Antibody Fv mutants against a YcfA-like protein

The target is a YcfA-like protein from Hyphomicrobiales: MATKRDRFISELRAEAEARNLPFRVAYGRGKGGHAMVYVGDRLTTLPSREIDPKTGRKIKKQLGLG

The starting Fv, with its heavy chain (HC) and light chain (LC) each numbered sequentially: VH: EVQLVQSGAEVKKPGESLKISCKGSGYTFTFYVIGWVRQMPGKGLEWMGIIWPEDSETRYSPSFQGQVTISADKSITTAYLQWSSLKASDTAMYYCARALEPTTPAFAYWGQGTLVTVSS VL: DIVMTQTPLSSPVTLGQPASISCRSSQSLAKLDGTIQLSWLQQRPGQPPRLLIYKASTRFSGVPDRFSGSGAGTDFTLKISRVEAEDVGVYYCMQTSQLPFTFGGGTKVEIK

Predicted complex (target, then binder):
């Protein structure tokens, strides 16, 4: 079963694809590392921990998706 | 010790092609983004683009999109910057740089630079 | 594009005196996790750029503690507490908060 972070990343990818925007995830090396997500020209870090809905909405806003 | 070693200075004429290199060592090449930066004589720094060496995905500054090609050969830990047809306005110093971490795009390690001179 | 504006363009400084360099961004550089995607670079004459400060205030390894960075949102400062001869060069701020990444125009520090 995919983690909550994995599902959130999939959601971001789908939203980027729907907008015809480039999408990239760069993972940190080592366990529990943060990830960097690029949507079009926007980028932000994703925490290694579970992403609650409020944080998820803020992340989408930083990426120009919400 | 992380090192980025760039190819040597180039003197070219307008219309010629050129490919300059940036060889990384002392780290796992595919883990880190490589950026290219232009510095025209007496001017500041300009970000040209980045490449993820693992799969050669790139992002260009709009000012350089279609003007240059950024590429990498991970088997020899080398990134490249390439022109199909040089202009006199391409005369500049070119630097490659590596990000500090995969998730921190601060450019911590820099090549020594490659001077490209394009004159008729 | 995020525009980075540096002041002053030139900063002549007496040896041993402080220098202060300002950088302003056209948009906030802060991320949700509190990190600020701003770096300070030093370029000594004839040399490649060198990272001094990242995330607005974190000194990179090997950078002397006379260099400090501060600021939040859109206004950032690099300070050199006591300028030494080796500090001569051009200083750049750089944002990596969004693509395209952009530099400030540079501030030349020189000894008067």

All structures and outcomes here are predictions, with no measured affinities behind them.

What does LC Leu32→Thr, in CDR-L1, do to the starting design? Predicted binding is weaker, so the start remains the running best. Leu32 rests against Lys58 and Ile59 on a target helix, and its backbone hydrogen-bonds to target Gln62. The mutant cannot be placed on the target with confidence. Threonine is shorter and branches close to the backbone, so it may fail to reach the helix.

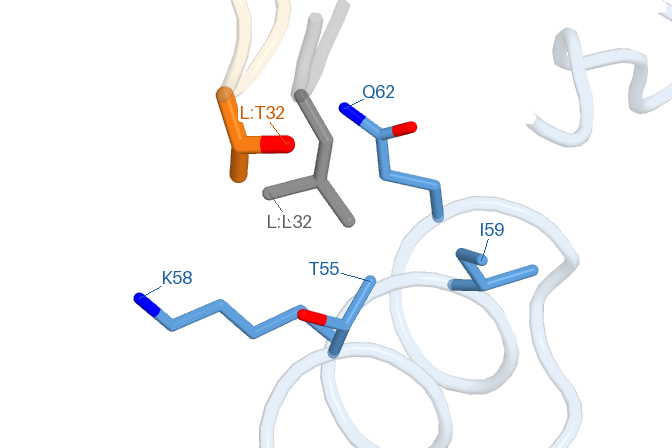
LC Leu32→Thr laid onto the earlier design's pose, with the old side chain gray, the new one orange and target Lys58, Ile59 and Gln62 blue. Throughout, dashed lines are the polar contacts of just the one model drawn; the description keeps to bonds found in a majority of the models.

How does HC Arg59→Leu, in CDR-H2, fare? It is far inferior by the score and is dropped. Arg59 only grazes target Pro22, Phe23 and Arg24, yet with leucine no reliable complex emerges. Such light contacts do not explain so large a loss, though arginine's length or charge may matter indirectly.

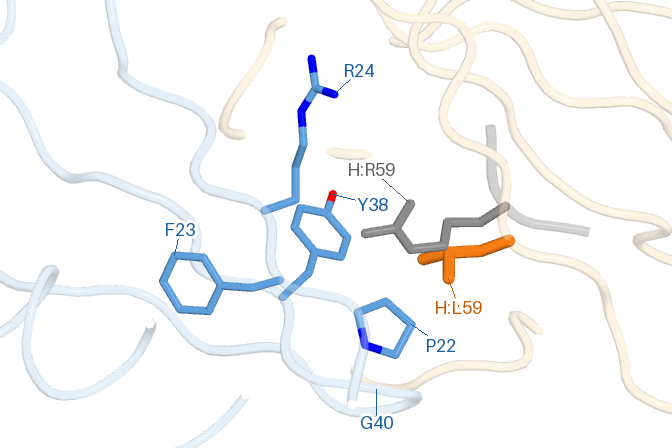
HC Arg59→Leu beside target Pro22, Phe23, Arg24, Tyr38 and Gly40.

What follows from HC Asp55→Tyr, in the same loop? The mutation is predicted to destabilize the complex greatly, and aspartate stays. Asp55 forms a salt bridge with Arg24 on a target strand, as does nearby HC Glu57. The mutant's binding position is uncertain, but a bulky, neutral tyrosine cannot supply that charge pairing, which is the likely cost.

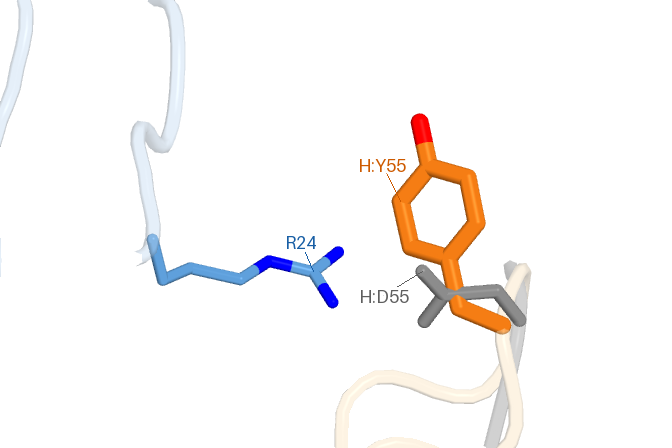
HC Asp55→Tyr overlaid on the earlier design's pose, with target Arg24.

In CDR-L3, what is the effect of LC Leu99→Glu? The modelled interface deteriorates sharply, leaving the start in place. Leu99 packs against target Tyr38 and Asp41 and shares a backbone-to-backbone hydrogen bond with Asp41. Glutamate yields no trustworthy arrangement. It would replace a nonpolar contact with a negative charge near an acidic target residue, probably a poor match.

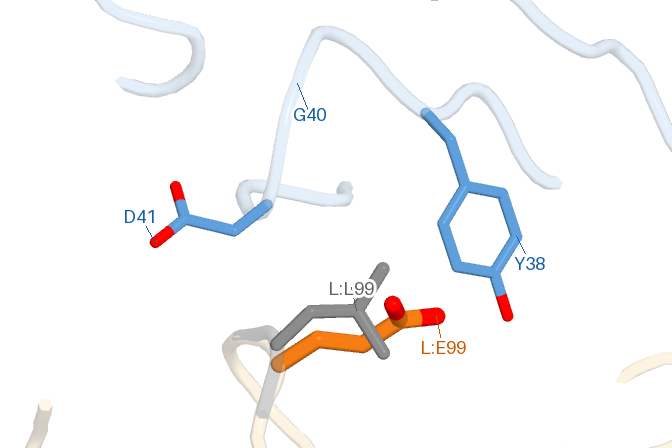
LC Leu99→Glu with target Tyr38, Gly40 and Asp41.

How does HC Trp52→Ser, in CDR-H2, compare with the running best? Predicted binding is much weaker, and the mutation is discarded. The broad indole of Trp52 lies against target Arg24 and Tyr38, whereas the serine mutant has no well-defined place on the target. So small a side chain presumably leaves most of that surface uncovered.

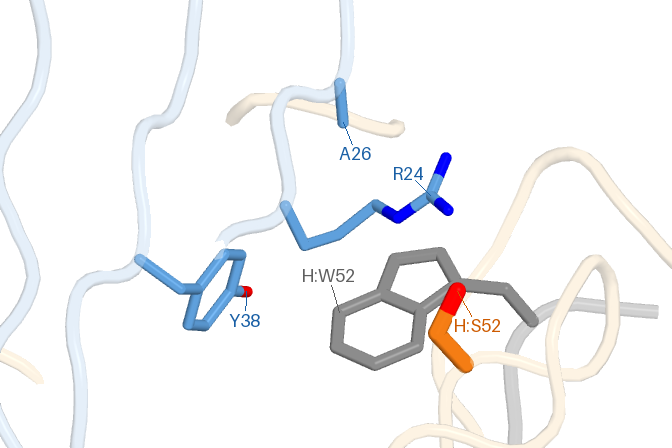
HC Trp52→Ser near target Arg24, Ala26 and Tyr38.

What happens with LC Leu99→Phe? Predicted binding is essentially unchanged, so the running best keeps leucine. Phenylalanine preserves both the packing against target Tyr38 and Asp41 and the backbone bond to Asp41. Elsewhere, HC Arg59 now settles against target Pro22, without evident benefit. The site appears to accept a larger nonpolar group without rewarding it.

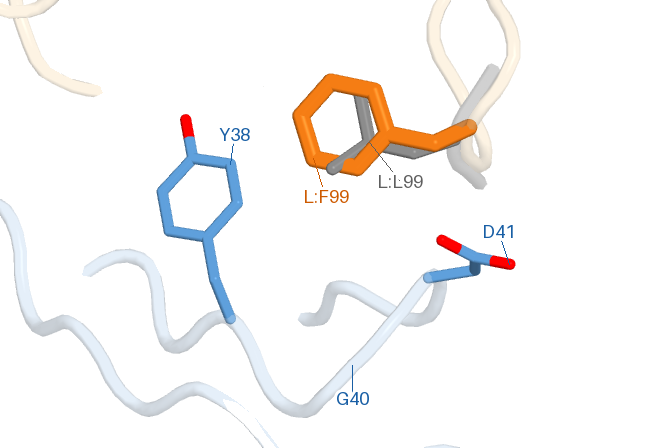
LC Leu99→Phe beside target Tyr38, Gly40 and Asp41.

Where does LC Lys31→Ser, in CDR-L1, stand? It is about level with the start by the score and is not carried forward. Lys31 hydrogen-bonds to the backbone of target Leu43 and leans on Thr44, while serine merely brushes target Thr44, Thr45 and Gln62. Lysine's contacts thus seem to bring little net gain, perhaps because drawing its charge out of water offsets them.

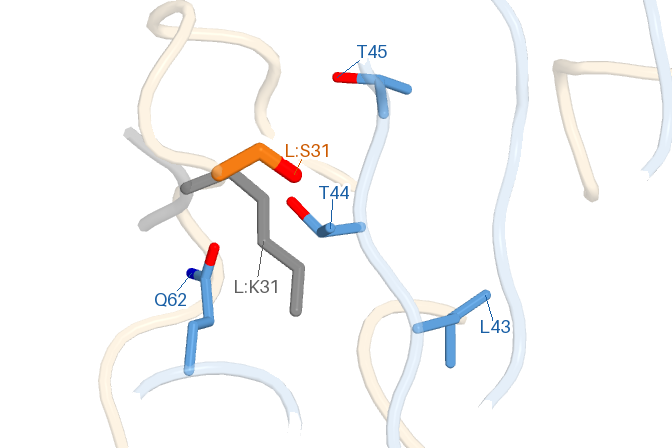
LC Lys31→Ser with target Leu43, Thr44, Thr45 and Gln62.

What comes of LC Ser97→Val, in CDR-L3? The mutant is far inferior by the score and is set aside. Ser97 makes only glancing contact with target Leu43, and the valine mutant gives no dependable complex, so the contacts leave the result unexplained. One possibility is that a branched, nonpolar side chain disturbs the loop that presents LC Leu99.

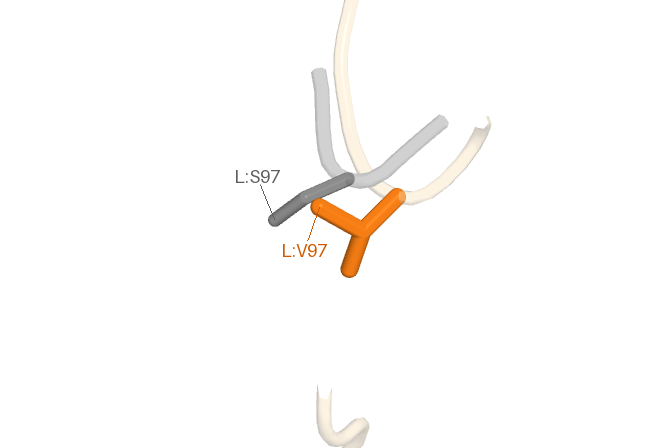
LC Ser97→Val, with no target residue close enough to be drawn.

How does the complex respond to LC Phe101→Leu, further along that loop? Predicted binding is much weaker, and phenylalanine is retained. Phe101 scarcely reaches target Leu43, yet the mutant's placement becomes uncertain. Direct contact does not account for this. The ring may instead support the binding loops where the two antibody chains meet.

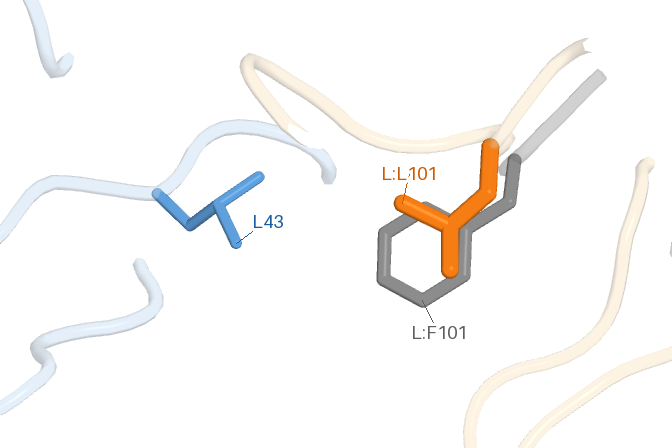
LC Phe101→Leu near target Leu43.

What does LC Leu99→Tyr do? It is predicted to destabilize the complex severely, so the start is still the running best. Leucine's contacts with target Tyr38 and Asp41 give way to a model with no reliable binding position. Tyrosine differs from the tolerated phenylalanine only by a hydroxyl. Taken with the glutamate result, this suggests that the site accommodates a polar tip poorly.

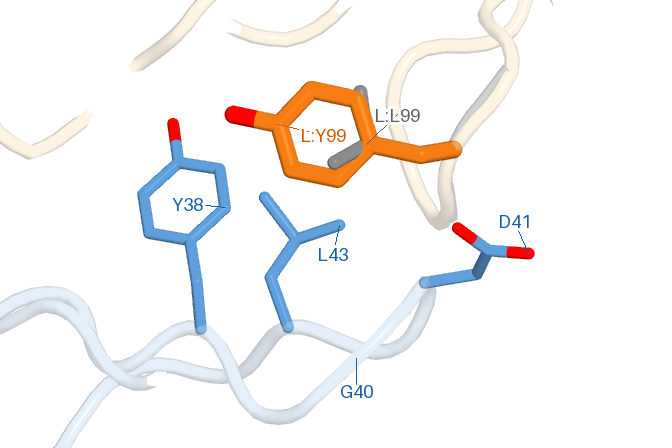
LC Leu99→Tyr laid onto the earlier design's pose, with target Tyr38, Gly40, Asp41 and Leu43.

How does LC Lys31→Leu fare? The modelled interface improves, and this mutant becomes the running best. Lysine's hydrogen bond to the target Leu43 backbone and its contact with Thr44 are exchanged for packing against Met36, on a target strand. Leucine and methionine are both nonpolar and can meet without burying a charge. Since serine removes the charge to no effect, the gain plausibly comes from the new packing.

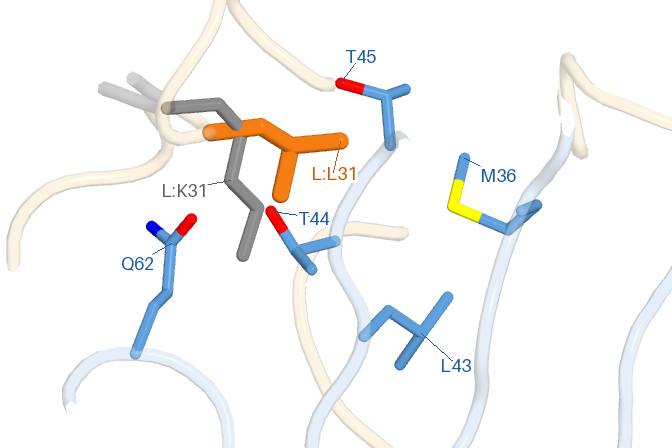
LC Lys31→Leu among target Met36, Leu43, Thr44, Thr45 and Gln62.

With LC Leu31 in place, what is the effect of LC Leu32→Gln? Predicted binding is stronger, and the running best now carries both mutations. Leucine packs against target Lys58 and Ile59, with a backbone bond to Gln62. Glutamine keeps the Ile59 and Gln62 contacts, packs against target Thr44 and bonds to it through its own backbone. It also hydrogen-bonds to both the backbone and side chain of target Thr45. Its long, amide-tipped side chain seems suited to touching the helix while satisfying polar groups on the strand, which apparently outweighs the loss of HC Thr103's contact with target Met36.

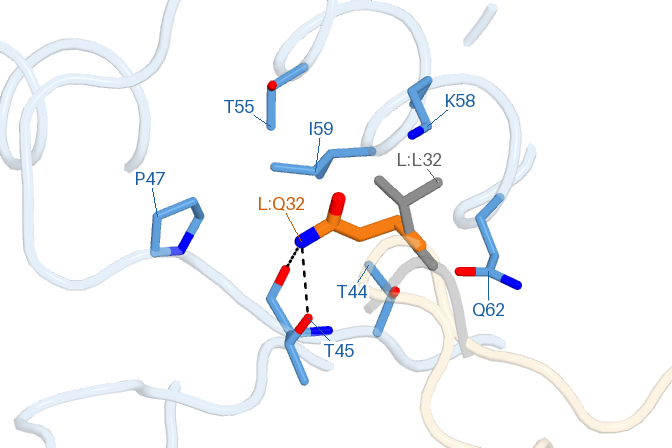
LC Leu32→Gln with target Thr44, Thr45, Lys58, Ile59 and Gln62.

What happens when HC Trp52→Gln is added? The modelled interface deteriorates greatly, and tryptophan stays. In place of a ring seated against target Arg24 and Tyr38, there is no convincing bound arrangement. Glutamine is longer than serine but also fares badly, which points to a need for a broad, flat surface here.

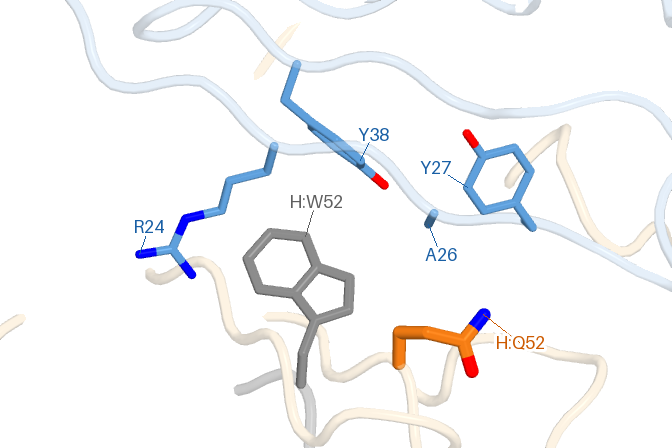
HC Trp52→Gln near target Arg24, Ala26, Tyr27 and Tyr38.

How does HC Val33→Phe, in CDR-H1, compare? It is superior by the score and joins the two LC mutations in the running best. Valine has no consistent contact with the target, and phenylalanine only skims target Tyr38, while HC Thr103 loses its packing against target Tyr27. These contacts do not explain the gain. The larger ring may fill space among the antibody's loops and steady them.

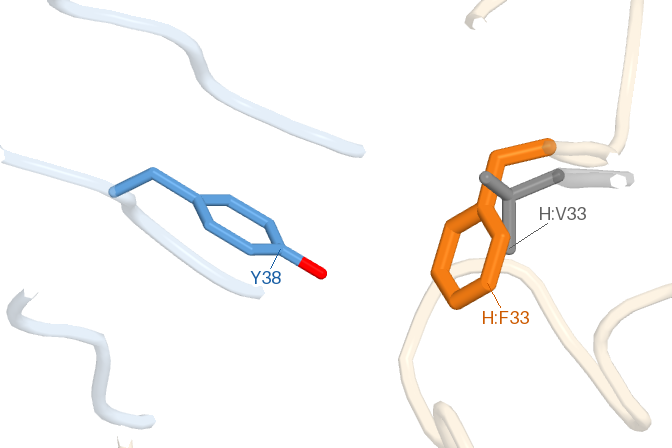
HC Val33→Phe beside target Tyr38.

In the same loop, what does HC Phe31→Tyr do? Predicted binding is about the same, and the mutation is not kept. Phenylalanine lies against Arg29 in a target loop, and tyrosine holds that contact while adding a hydrogen bond to the same residue. The new bond may simply replace one with water, leaving the ring as the useful part.

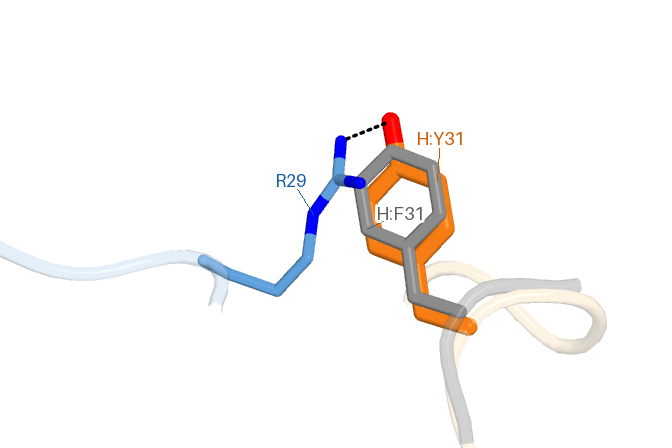
HC Phe31→Tyr with target Arg29.

What results from HC Arg59→His? The mutant is far inferior by the score, so the running best stands. Arg59 lightly touches target Pro22, Phe23, Arg24, Tyr38 and Gly40, and with histidine the complex cannot be modelled confidently. Again the contacts offer little explanation. Histidine and leucine both lack arginine's reach and dependable positive charge, so either property may matter.

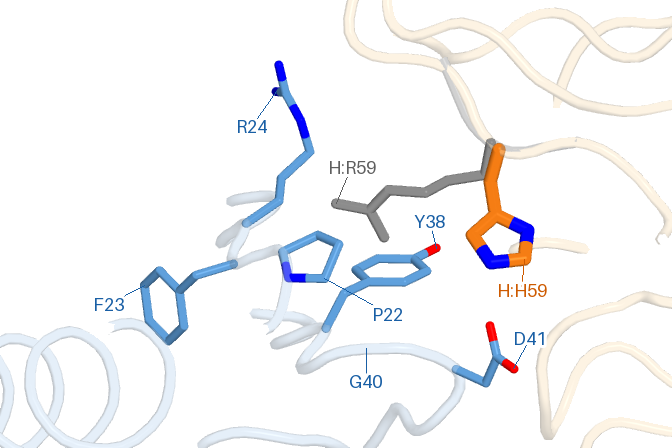
HC Arg59→His overlaid on the earlier design's pose, with target Pro22, Phe23, Arg24, Tyr38 and Gly40.

The best design overall combines LC Lys31→Leu, LC Leu32→Gln and HC Val33→Phe. It is far superior to the start by the score, and its interface is modelled with confidence.

Its sequence is: VH: EVQLVQSGAEVKKPGESLKISCKGSGYTFTFYFIGWVRQMPGKGLEWMGIIWPEDSETRYSPSFQGQVTISADKSITTAYLQWSSLKASDTAMYYCARALEPTTPAFAYWGQGTLVTVSS VL: DIVMTQTPLSSPVTLGQPASISCRSSQSLALQDGTIQLSWLQQRPGQPPRLLIYKASTRFSGVPDRFSGSGAGTDFTLKISRVEAEDVGVYYCMQTSQLPFTFGGGTKVEIK

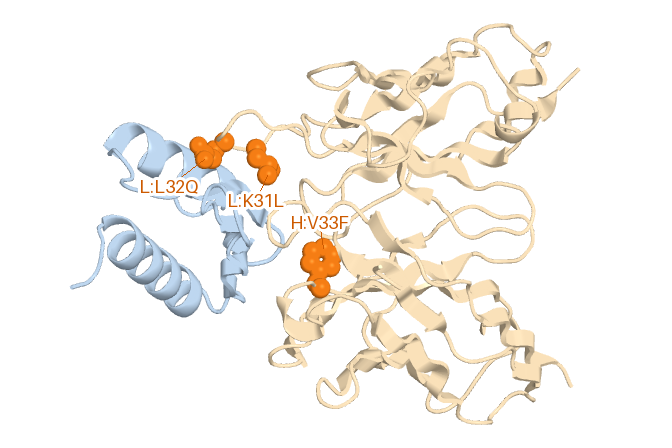
The whole final complex, with the target pale blue, the binder pale orange and the side chains that differ from the start as orange spheres.

On the HC side, the predictions favor a large aromatic at position 52 against target Arg24 and Tyr38, with acidic residues at 55 and 57 pairing with Arg24, although Glu57 is not itself tested. Target Arg29 is met by HC Pro102 and by a ring at HC 31, either phenylalanine or tyrosine. HC 33 does better with phenylalanine than with valine.

On the LC side, they favor nonpolar leucine at 31 against target Met36 and Thr44, and glutamine at 32, spanning from target Thr44 and Thr45 to the helix bearing Lys58, Ile59 and Gln62. LC Asp33 adds a hydrogen bond to target Thr45. LC 99 suits leucine or phenylalanine against target Tyr38 and Asp41.

The predictions disfavor a smaller polar residue at HC 52, tyrosine in place of the acid at HC 55, short, branched threonine at LC 32, and a charged or hydroxyl tip at LC 99. They also favor keeping HC Arg59, LC Ser97 and LC Phe101, which hardly contact the target but where every replacement tried makes predicted binding much weaker.